Client: How does a binder cover exposed hydrophobic side chains when two arginines sit right beside them? That is the problem at this site on a PTS EIIB type-1 domain-containing protein from Blautia.

The target sequence, possibly a single domain, is: MREKRISKEIDFKEMAQAFLEGAGGRENIISCYNCITRLRLKVKEHTAVDEEKIKDSGAAAVFWPEADLLHIVLGPQVFDVAREMKKLMEK

The starting nanobody is: EVQLVESGGGLVQPGGSLTLSCAASGSISSIDTWAWYRQAPGKKRELVAGIFRGGSILYADSVKGRFTISRDNAKNSVYLQMNSLRAEDTAVYYCAWELSDENGDMHWGQGTLVTVSS

Folding the sequences together gives this model.
């Protein structure tokens, strides 16, 4: 029987790691911040981004408002994910 | 075009209460996600509370239990009830909303100052 035990810190770390990798790694990410529902990344190479990995890792949607601007829609959990992304980007 | 107008800021003593309001006007079809942010002197702007499509609500840990976000869809308005105010709540408070289209444009008010001082 599968329990819905919440391990929020671990889940958000794993999501952030997957999004970082899906965005092409730290070297492909120029900047990363969030708004109310979306993680917003400026990237060097659009073609290095694995959108399917991002969608499979918890994104509700993925948009490209500009060729180098990636939006990952997360809803309210975006604030926790962005905090973990910042840690990964800072080392 | 959408305009956001905040009101309700002011000077209040510690332990006091204030209610902030934000009304959106202009050419609006619907708003489904609202947030309040604040920026204290020398600090980065931070989320205070959000109310999302479907009714989910999020509070910053520093305000949980003291602040309540609510909205009135008929008036295109969002509110922040602030109780048990502390000196560290002193900041300019901004309402914001995010379009749910591909561009995800953010709309911000001009801000309302809340000062908590004895």
């Amino acid at each position: 029987m599968r329990e819905k035990r919440i391990s929020k810190e671990i889940d958000f770390k794993e999501m952030a790691q997957a999004f970082l990798e899906g965005a092409g790694g730290r070297e492909n990410i120029i900047s990363c911040y969030n708004c109310i529902t979306r993680l917003r990344l400026k990237v060097k190479e659009h073609t290095a981004v694995d959108e399917e990995k991002i969608k499979d890792s918890g994104a509700a949607a993925v948009f490209w408002p500009e060729a180098d601007l990636l939006h990952i829609v997360l809803g309210p959990q975006v604030f926790d994910v962005a905090r973990e992304m910042k840690k990964l980007m800072e080392k | 075009e959408v305009q956001l107008v905040e009101s309700g800021g002011g000077l209040v003593q510690p332990g006091g209460s204030l209610t902030l309001s934000c009304a959106a006007s202009g050419s609006i079809s619907s708003i489904d996600t609202w947030a309040w942010y604040r920026q204290a002197p020398g600090k980065k702007r931070e989320l205070v509370a959000g109310i999302f499509r479907g009714g989910s609500i999020l509070y910053a840990d520093s305000v949980k239990g003291r602040f309540t976000i609510s909205r009135d869809n008929a008036k295109n308005s969002v509110y922040l009830q602030m109780n048990s105010l502390r000196a560290e709540d002193t900041a300019v408070y901004y309402c914001a909303w995010e379009l749910s289209d591909e561009n995800g444009d953010m709309h911000w008010g001009q801000g309302t100052l809340v000062t908590v001082s004895s």

Consultant: All structures and binding outcomes here are computed, not measured. Numbering is sequential along each chain, with no antibody scheme.

The target offers I36 and T37 on a loop, P76 and F79 in helical structure, and R38, R40 and F63 on strands. The binder surrounds I36 with T33, A35, F52, E98 and M106, covers F79 with L47 and L58, and meets the arginines with CDR3. This design begins as the current lead.

Client: What does F52V+L58F do, in the binder's CDR2?

Consultant: It is predicted to bind far worse. In the current lead, F52 lies against target I36, T37, G75 and P76, and L58 against F79. The variant has no reliable placement. Valine may cover too little, or the new ring may crowd F79, but this trial cannot separate the two.

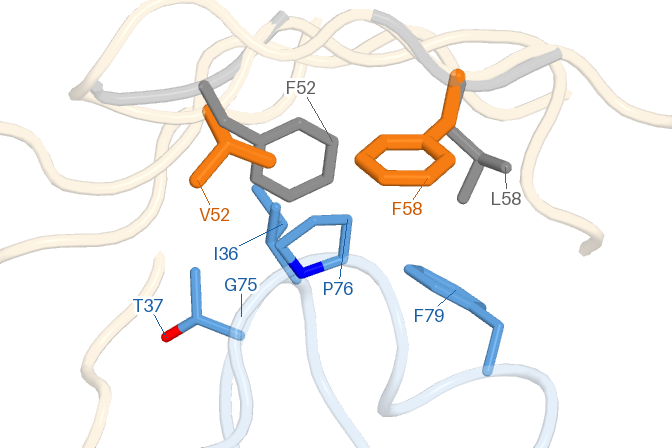
F52V+L58F overlaid on the lead's pose near target I36, T37, G75, P76 and F79, with old side chains gray, new ones orange and target residues blue. In every panel, a dashed line is a polar contact in that particular model; the text counts only contacts that most of the models share.

Client: And W97I+G104W, in CDR3?

Consultant: Predicted affinity decreases. Binder W97 only grazes target I36, while the G104 backbone hydrogen-bonds to target R40. The new contacts are uncertain. A bulky indole could disturb that backbone bond, though either mutation may be responsible.

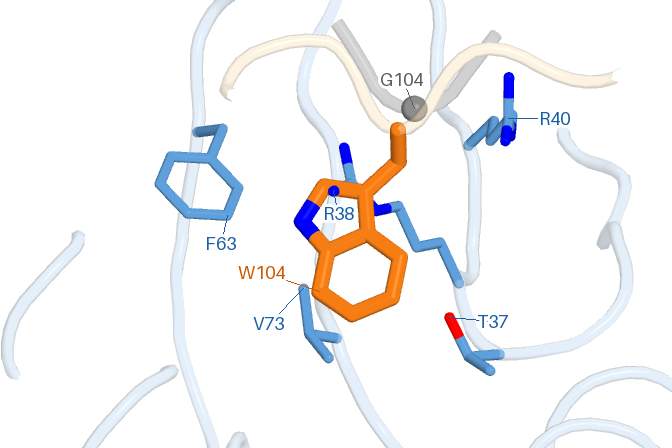
G104W overlaid on the lead's pose, with target T37, R38, R40, F63 and V73.

Client: How does G104Q fare alone?

Consultant: The variant is predicted to bind worse. No dependable pose shows whether the bond to target R40 survives. Glycine takes little room and allows backbone angles that other residues resist, and CDR3 may need either property here.

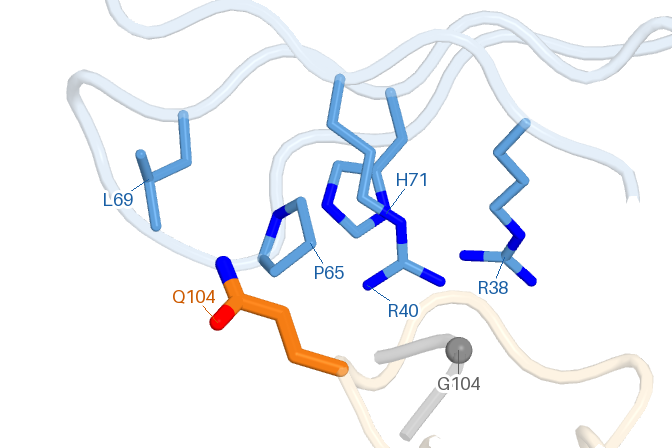
G104Q superimposed on the lead's pose, with target R38, R40, P65, L69 and H71.

Client: What about E98K, also in CDR3?

Consultant: The modelled interface deteriorates. Binder E98 forms salt bridges with target R38 and R40, rests against I36 and T37, and hydrogen-bonds to both their backbones and the T37 side chain. Lysine's placement is unresolved, but it cannot accept those hydrogen bonds, and the arginines probably repel it.

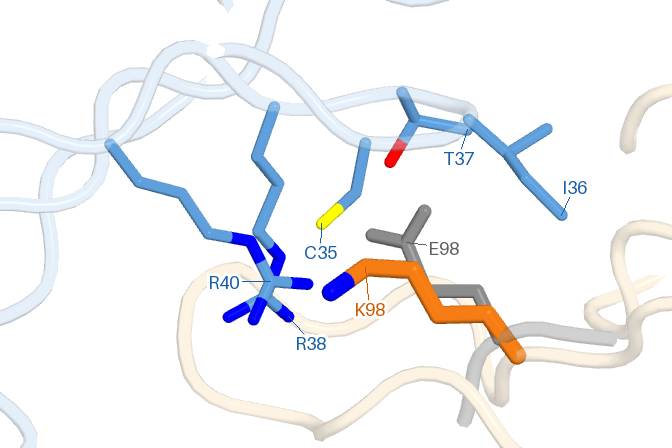
E98K set onto the lead's pose, with target C35, I36, T37, R38 and R40.

Client: In CDR1, what comes of T33V?

Consultant: Predicted affinity falls. Binder T33 sits against target I36 and T37, whereas the valine variant cannot be placed with confidence. Valine swaps a hydroxyl for a methyl and keeps the branched shape, so more hydrophobicity at that size apparently does not suit the position.

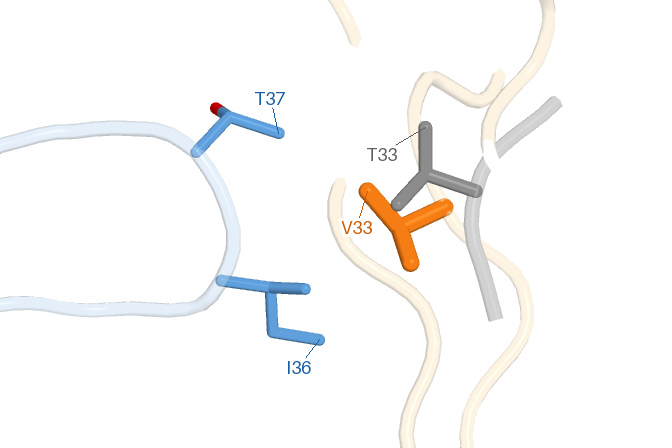
T33V beside target I36 and T37.

Client: Back in CDR3, what does W97V change?

Consultant: Predicted binding stays about the same. Tryptophan and valine both just brush target I36, which suggests that the large ring contributes little to the interface. The mutation is not carried forward.

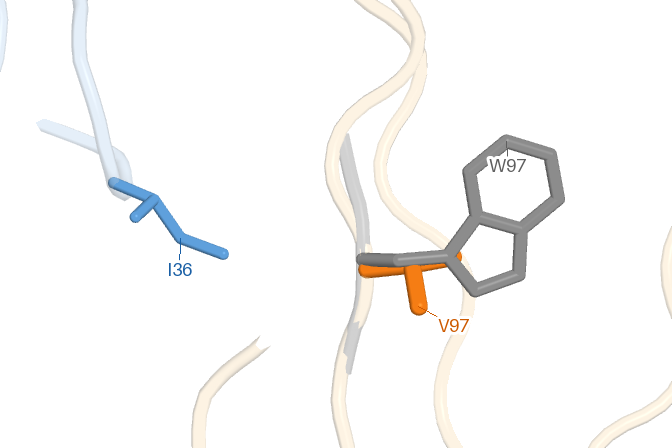
W97V beside target I36.

Client: How about T33H+E98D, spanning CDR1 and CDR3?

Consultant: That pair is predicted to bind much worse. Both original residues touch target I36 and T37, and the variant has no trustworthy pose. Aspartate keeps the charge but is one carbon shorter, so it may miss glutamate's partners. Histidine could also crowd the target loop.

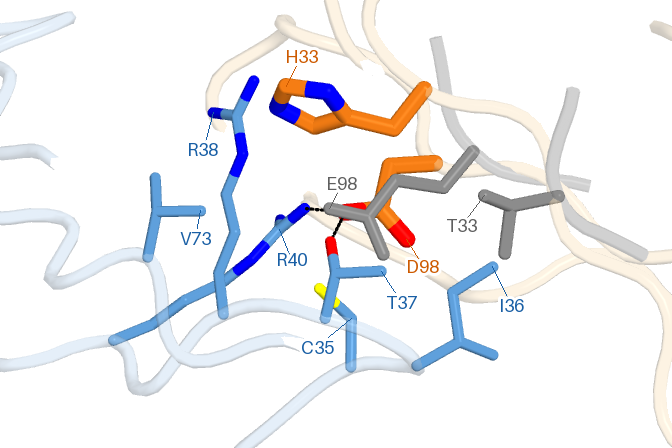
T33H+E98D with target C35, I36, T37, R38, R40 and V73.

Client: And T33E+F52L, across CDR1 and CDR2?

Consultant: Modelled affinity decreases. The original residues share target I36 and T37, and where their replacements lie is unclear. Glutamate may bring a charge against the isoleucine, while leucine lacks phenylalanine's broad, flat face. Neither effect is isolated.

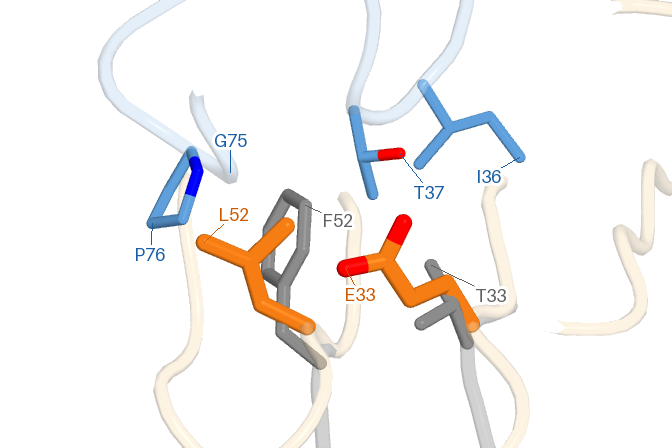
T33E+F52L overlaid on the lead's pose, with target I36, T37, G75 and P76.

Client: What happens with A35F, in CDR1?

Consultant: The modelled interface deteriorates sharply. The methyl of binder A35 meets target I36, and with phenylalanine no convincing pose emerges. The likely reason is that the ring fills space that I36 needs.

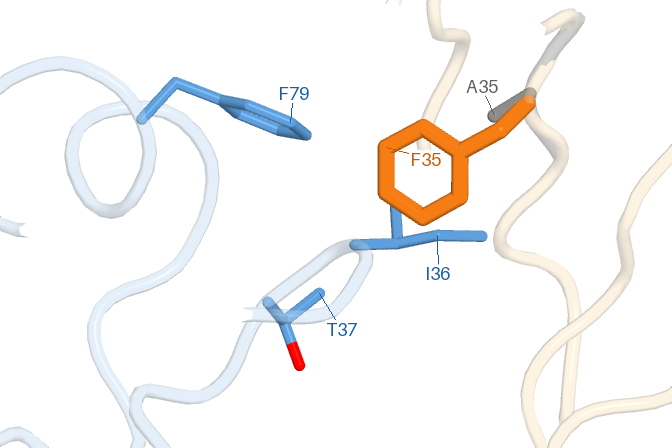
A35F superimposed on the lead's pose, with target I36, T37 and F79.

Client: What is the outcome for F52L+M106L, in CDR2 and CDR3?

Consultant: It is predicted to bind worse. Binder M106 lies against target C35 and I36, and F52 reaches from I36 to P76. The leucines' contacts cannot be assigned. Both positions stay hydrophobic, so shape probably matters at one or both.

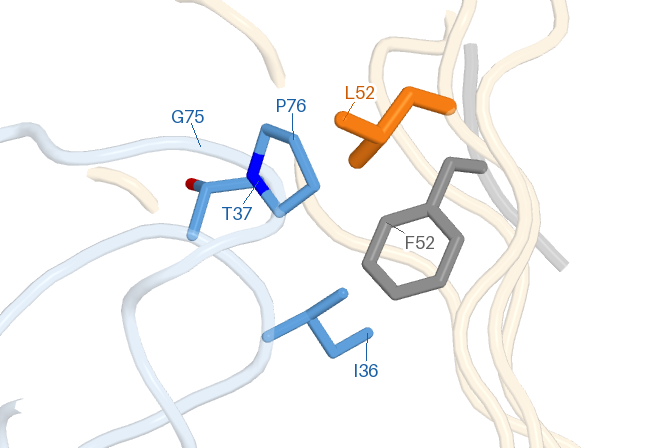
F52L with target I36, T37, G75 and P76.

Client: And F52Y by itself?

Consultant: Predicted affinity is essentially unchanged. Tyrosine keeps the contacts with target I36, T37, G75 and P76 and adds a hydrogen bond to the I36 backbone. That bond may only repay the cost of stripping water from the hydroxyl. The current lead keeps F52.

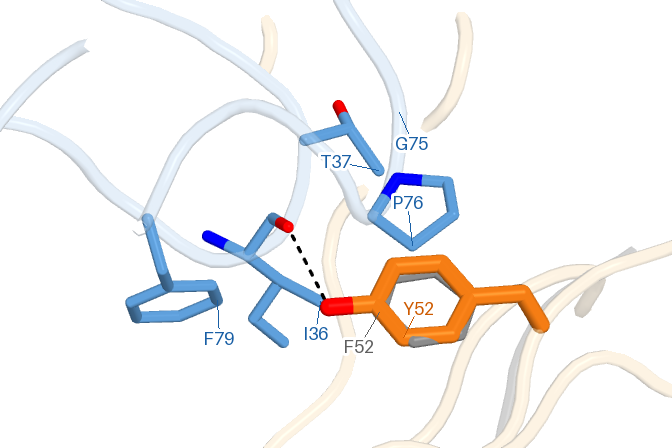
F52Y with target I36, T37, G75, P76 and F79.

Client: How does A35L+N103W do, in CDR1 and CDR3?

Consultant: Predicted affinity drops steeply. Binder A35 touches target I36, while N103 only skims R38, R40, P65 and H71. The variant's arrangement is uncertain. Crowding by leucine would agree with A35F, but tryptophan may contribute too.

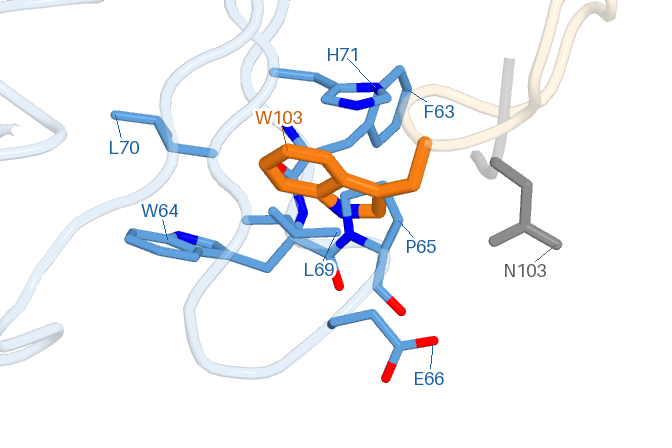
N103W set onto the lead's pose, with target residues including F63, W64, P65, E66 and H71.

Client: In the same loops, what about A35M+M106V?

Consultant: This variant is expected to bind worse. Both original residues contact target I36, with M106 also reaching C35, and no firm pose is available for the replacements. Methionine might be too long at 35, or valine too short at 106.

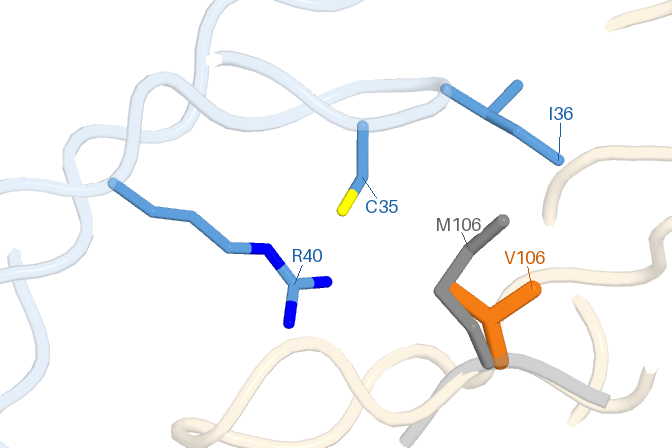
M106V overlaid on the lead's pose, with target C35, I36 and R40.

Client: What does N103M+G104D do within CDR3?

Consultant: The modelled interface deteriorates badly. Binder N103 has only glancing contacts, but the G104 backbone bonds to target R40, and the variant cannot be positioned reliably. An acid near arginines sounds attractive, yet every variant replacing this glycine fares worse in the predictions. That hints at a backbone or space constraint, although methionine's share is unknown.

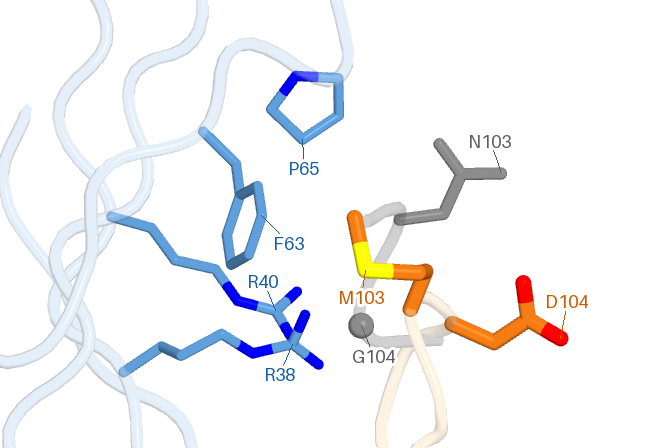
N103M+G104D with target R38, R40, F63 and P65.

Client: What comes of T33A, in CDR1?

Consultant: It is predicted to bind far better and becomes the current lead. Threonine touches target I36 and T37. Alanine touches only I36, but the binder's framework residue Y37 now reaches I36 as well. A smaller side chain plausibly lets the target loop settle deeper, which fits the poorer predictions for variants with valine, histidine or glutamate here.

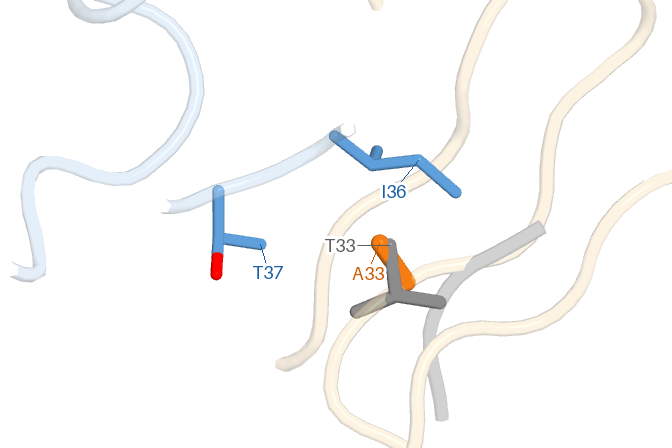
T33A beside target I36 and T37.

Client: With A33 in place, how does E98V+E102G fare in CDR3?

Consultant: Predicted affinity decreases greatly. V98 loses the salt bridges and hydrogen bonds and hardly reaches target I36 and T37. G102 keeps the backbone bond to target R38 but gives up glutamate's contact with F63. Elsewhere, binder A35 and Y37 lose I36 and M106 loses C35, while binder L47 picks up I36. The target loop appears to shift, though neither mutation can be blamed alone.

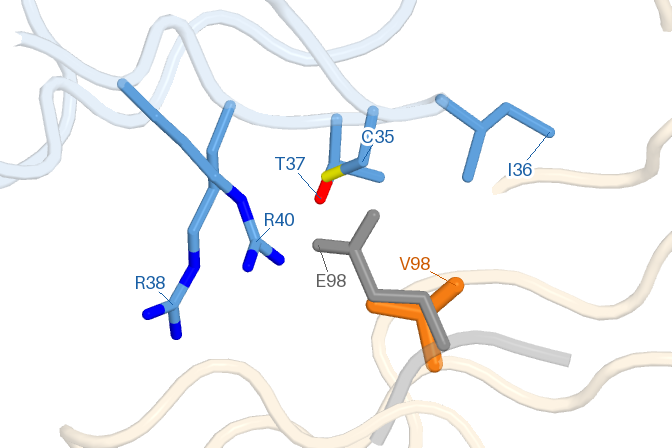
E98V with target C35, I36, T37, R38 and R40.

Client: And E98M alone?

Consultant: It is predicted to bind far worse than the current lead. Its pose is unresolved, but methionine offers roughly glutamate's length without the carboxylate that engages target T37, R38 and R40. Together with the lysine, aspartate and valine variants, this suggests a need for negative charge, probably at glutamate's reach.

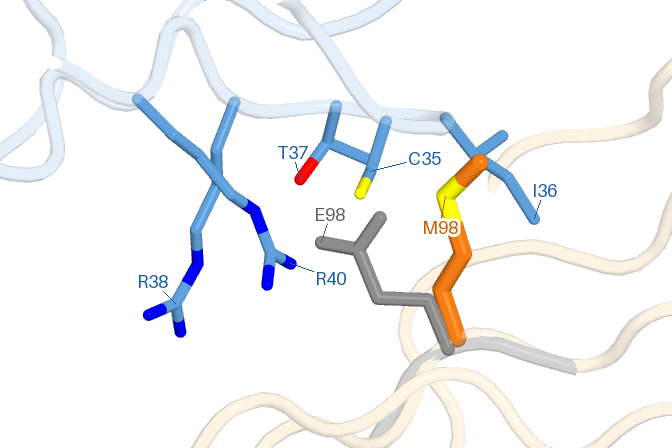
E98M superimposed on the lead's pose, with target C35, I36, T37, R38 and R40.

Client: What happens with E102I+N103Y, further along CDR3?

Consultant: The modelled interface improves, and both mutations join the current lead. Like glutamate, I102 bonds through its backbone to target R38 and rests on F63, where a nonpolar side chain may be a better match. Y103 settles against target P65, which asparagine only grazes. Aromatic rings often stack well on proline, but the credit cannot be divided.

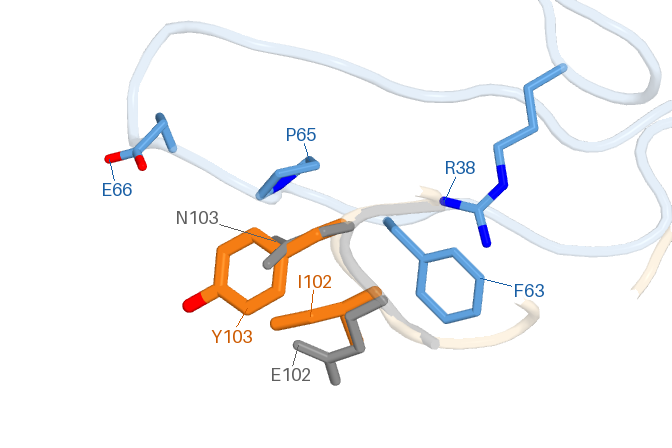
E102I+N103Y with target R38, F63, P65 and E66.

Client: How about S56D+D105T, in CDR2 and CDR3?

Consultant: Predicted affinity increases, and both are kept. Binder D56 sits against target P76, which serine scarcely reaches. Neither aspartate nor threonine at 105 makes a lasting target contact. These contacts do not fully explain the gain or show which mutation supplies it.

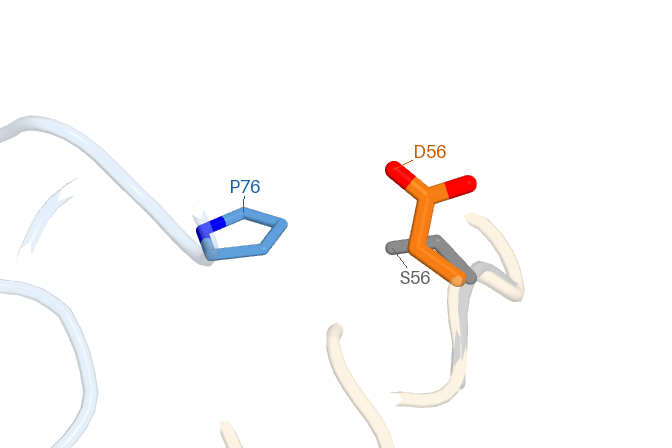
S56D beside target P76.

Client: Which design ranks highest overall?

Consultant: The one carrying T33A+S56D+E102I+N103Y+D105T, which is predicted to bind far better than the start. Its interface is modelled with confidence, and there binder Y103 also hydrogen-bonds to target E66 and, through its backbone, to R40.

Its sequence is: EVQLVESGGGLVQPGGSLTLSCAASGSISSIDAWAWYRQAPGKKRELVAGIFRGGDILYADSVKGRFTISRDNAKNSVYLQMNSLRAEDTAVYYCAWELSDIYGTMHWGQGTLVTVSS

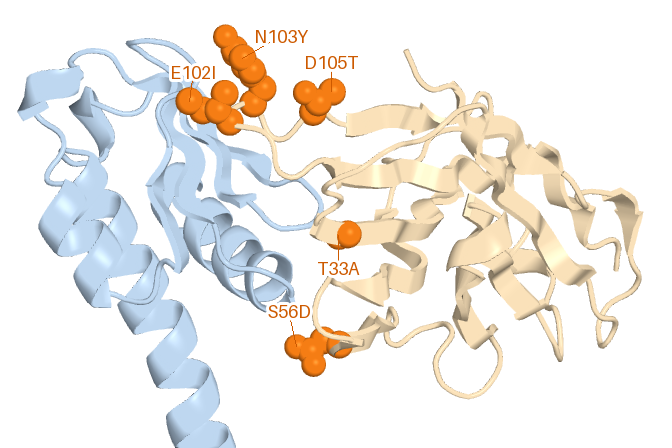
The whole final complex, with the target pale blue, the binder pale orange and side chains that differ from the start as orange spheres.

Client: So what does this target want from a binder?

Consultant: The predictions favor a fitted pocket around target I36, with small alanines at binder positions 33 and 35, lined by Y37, M106 and an aromatic ring at 52, either phenylalanine or tyrosine. Binder L47 and L58 cover target F79, and D56 meets P76.

For target R38 and R40, they favor glutamate at binder position 98, supported by CDR3 backbone hydrogen bonds and glycine at 104. At the edge, the binder pair I102 and Y103 supplies nonpolar surface for target F63 and P65.

They argue against bulk at 33 or 35, against replacing E98 or G104 and, from paired mutations only, against losing the ring at 52 or the methionine at 106.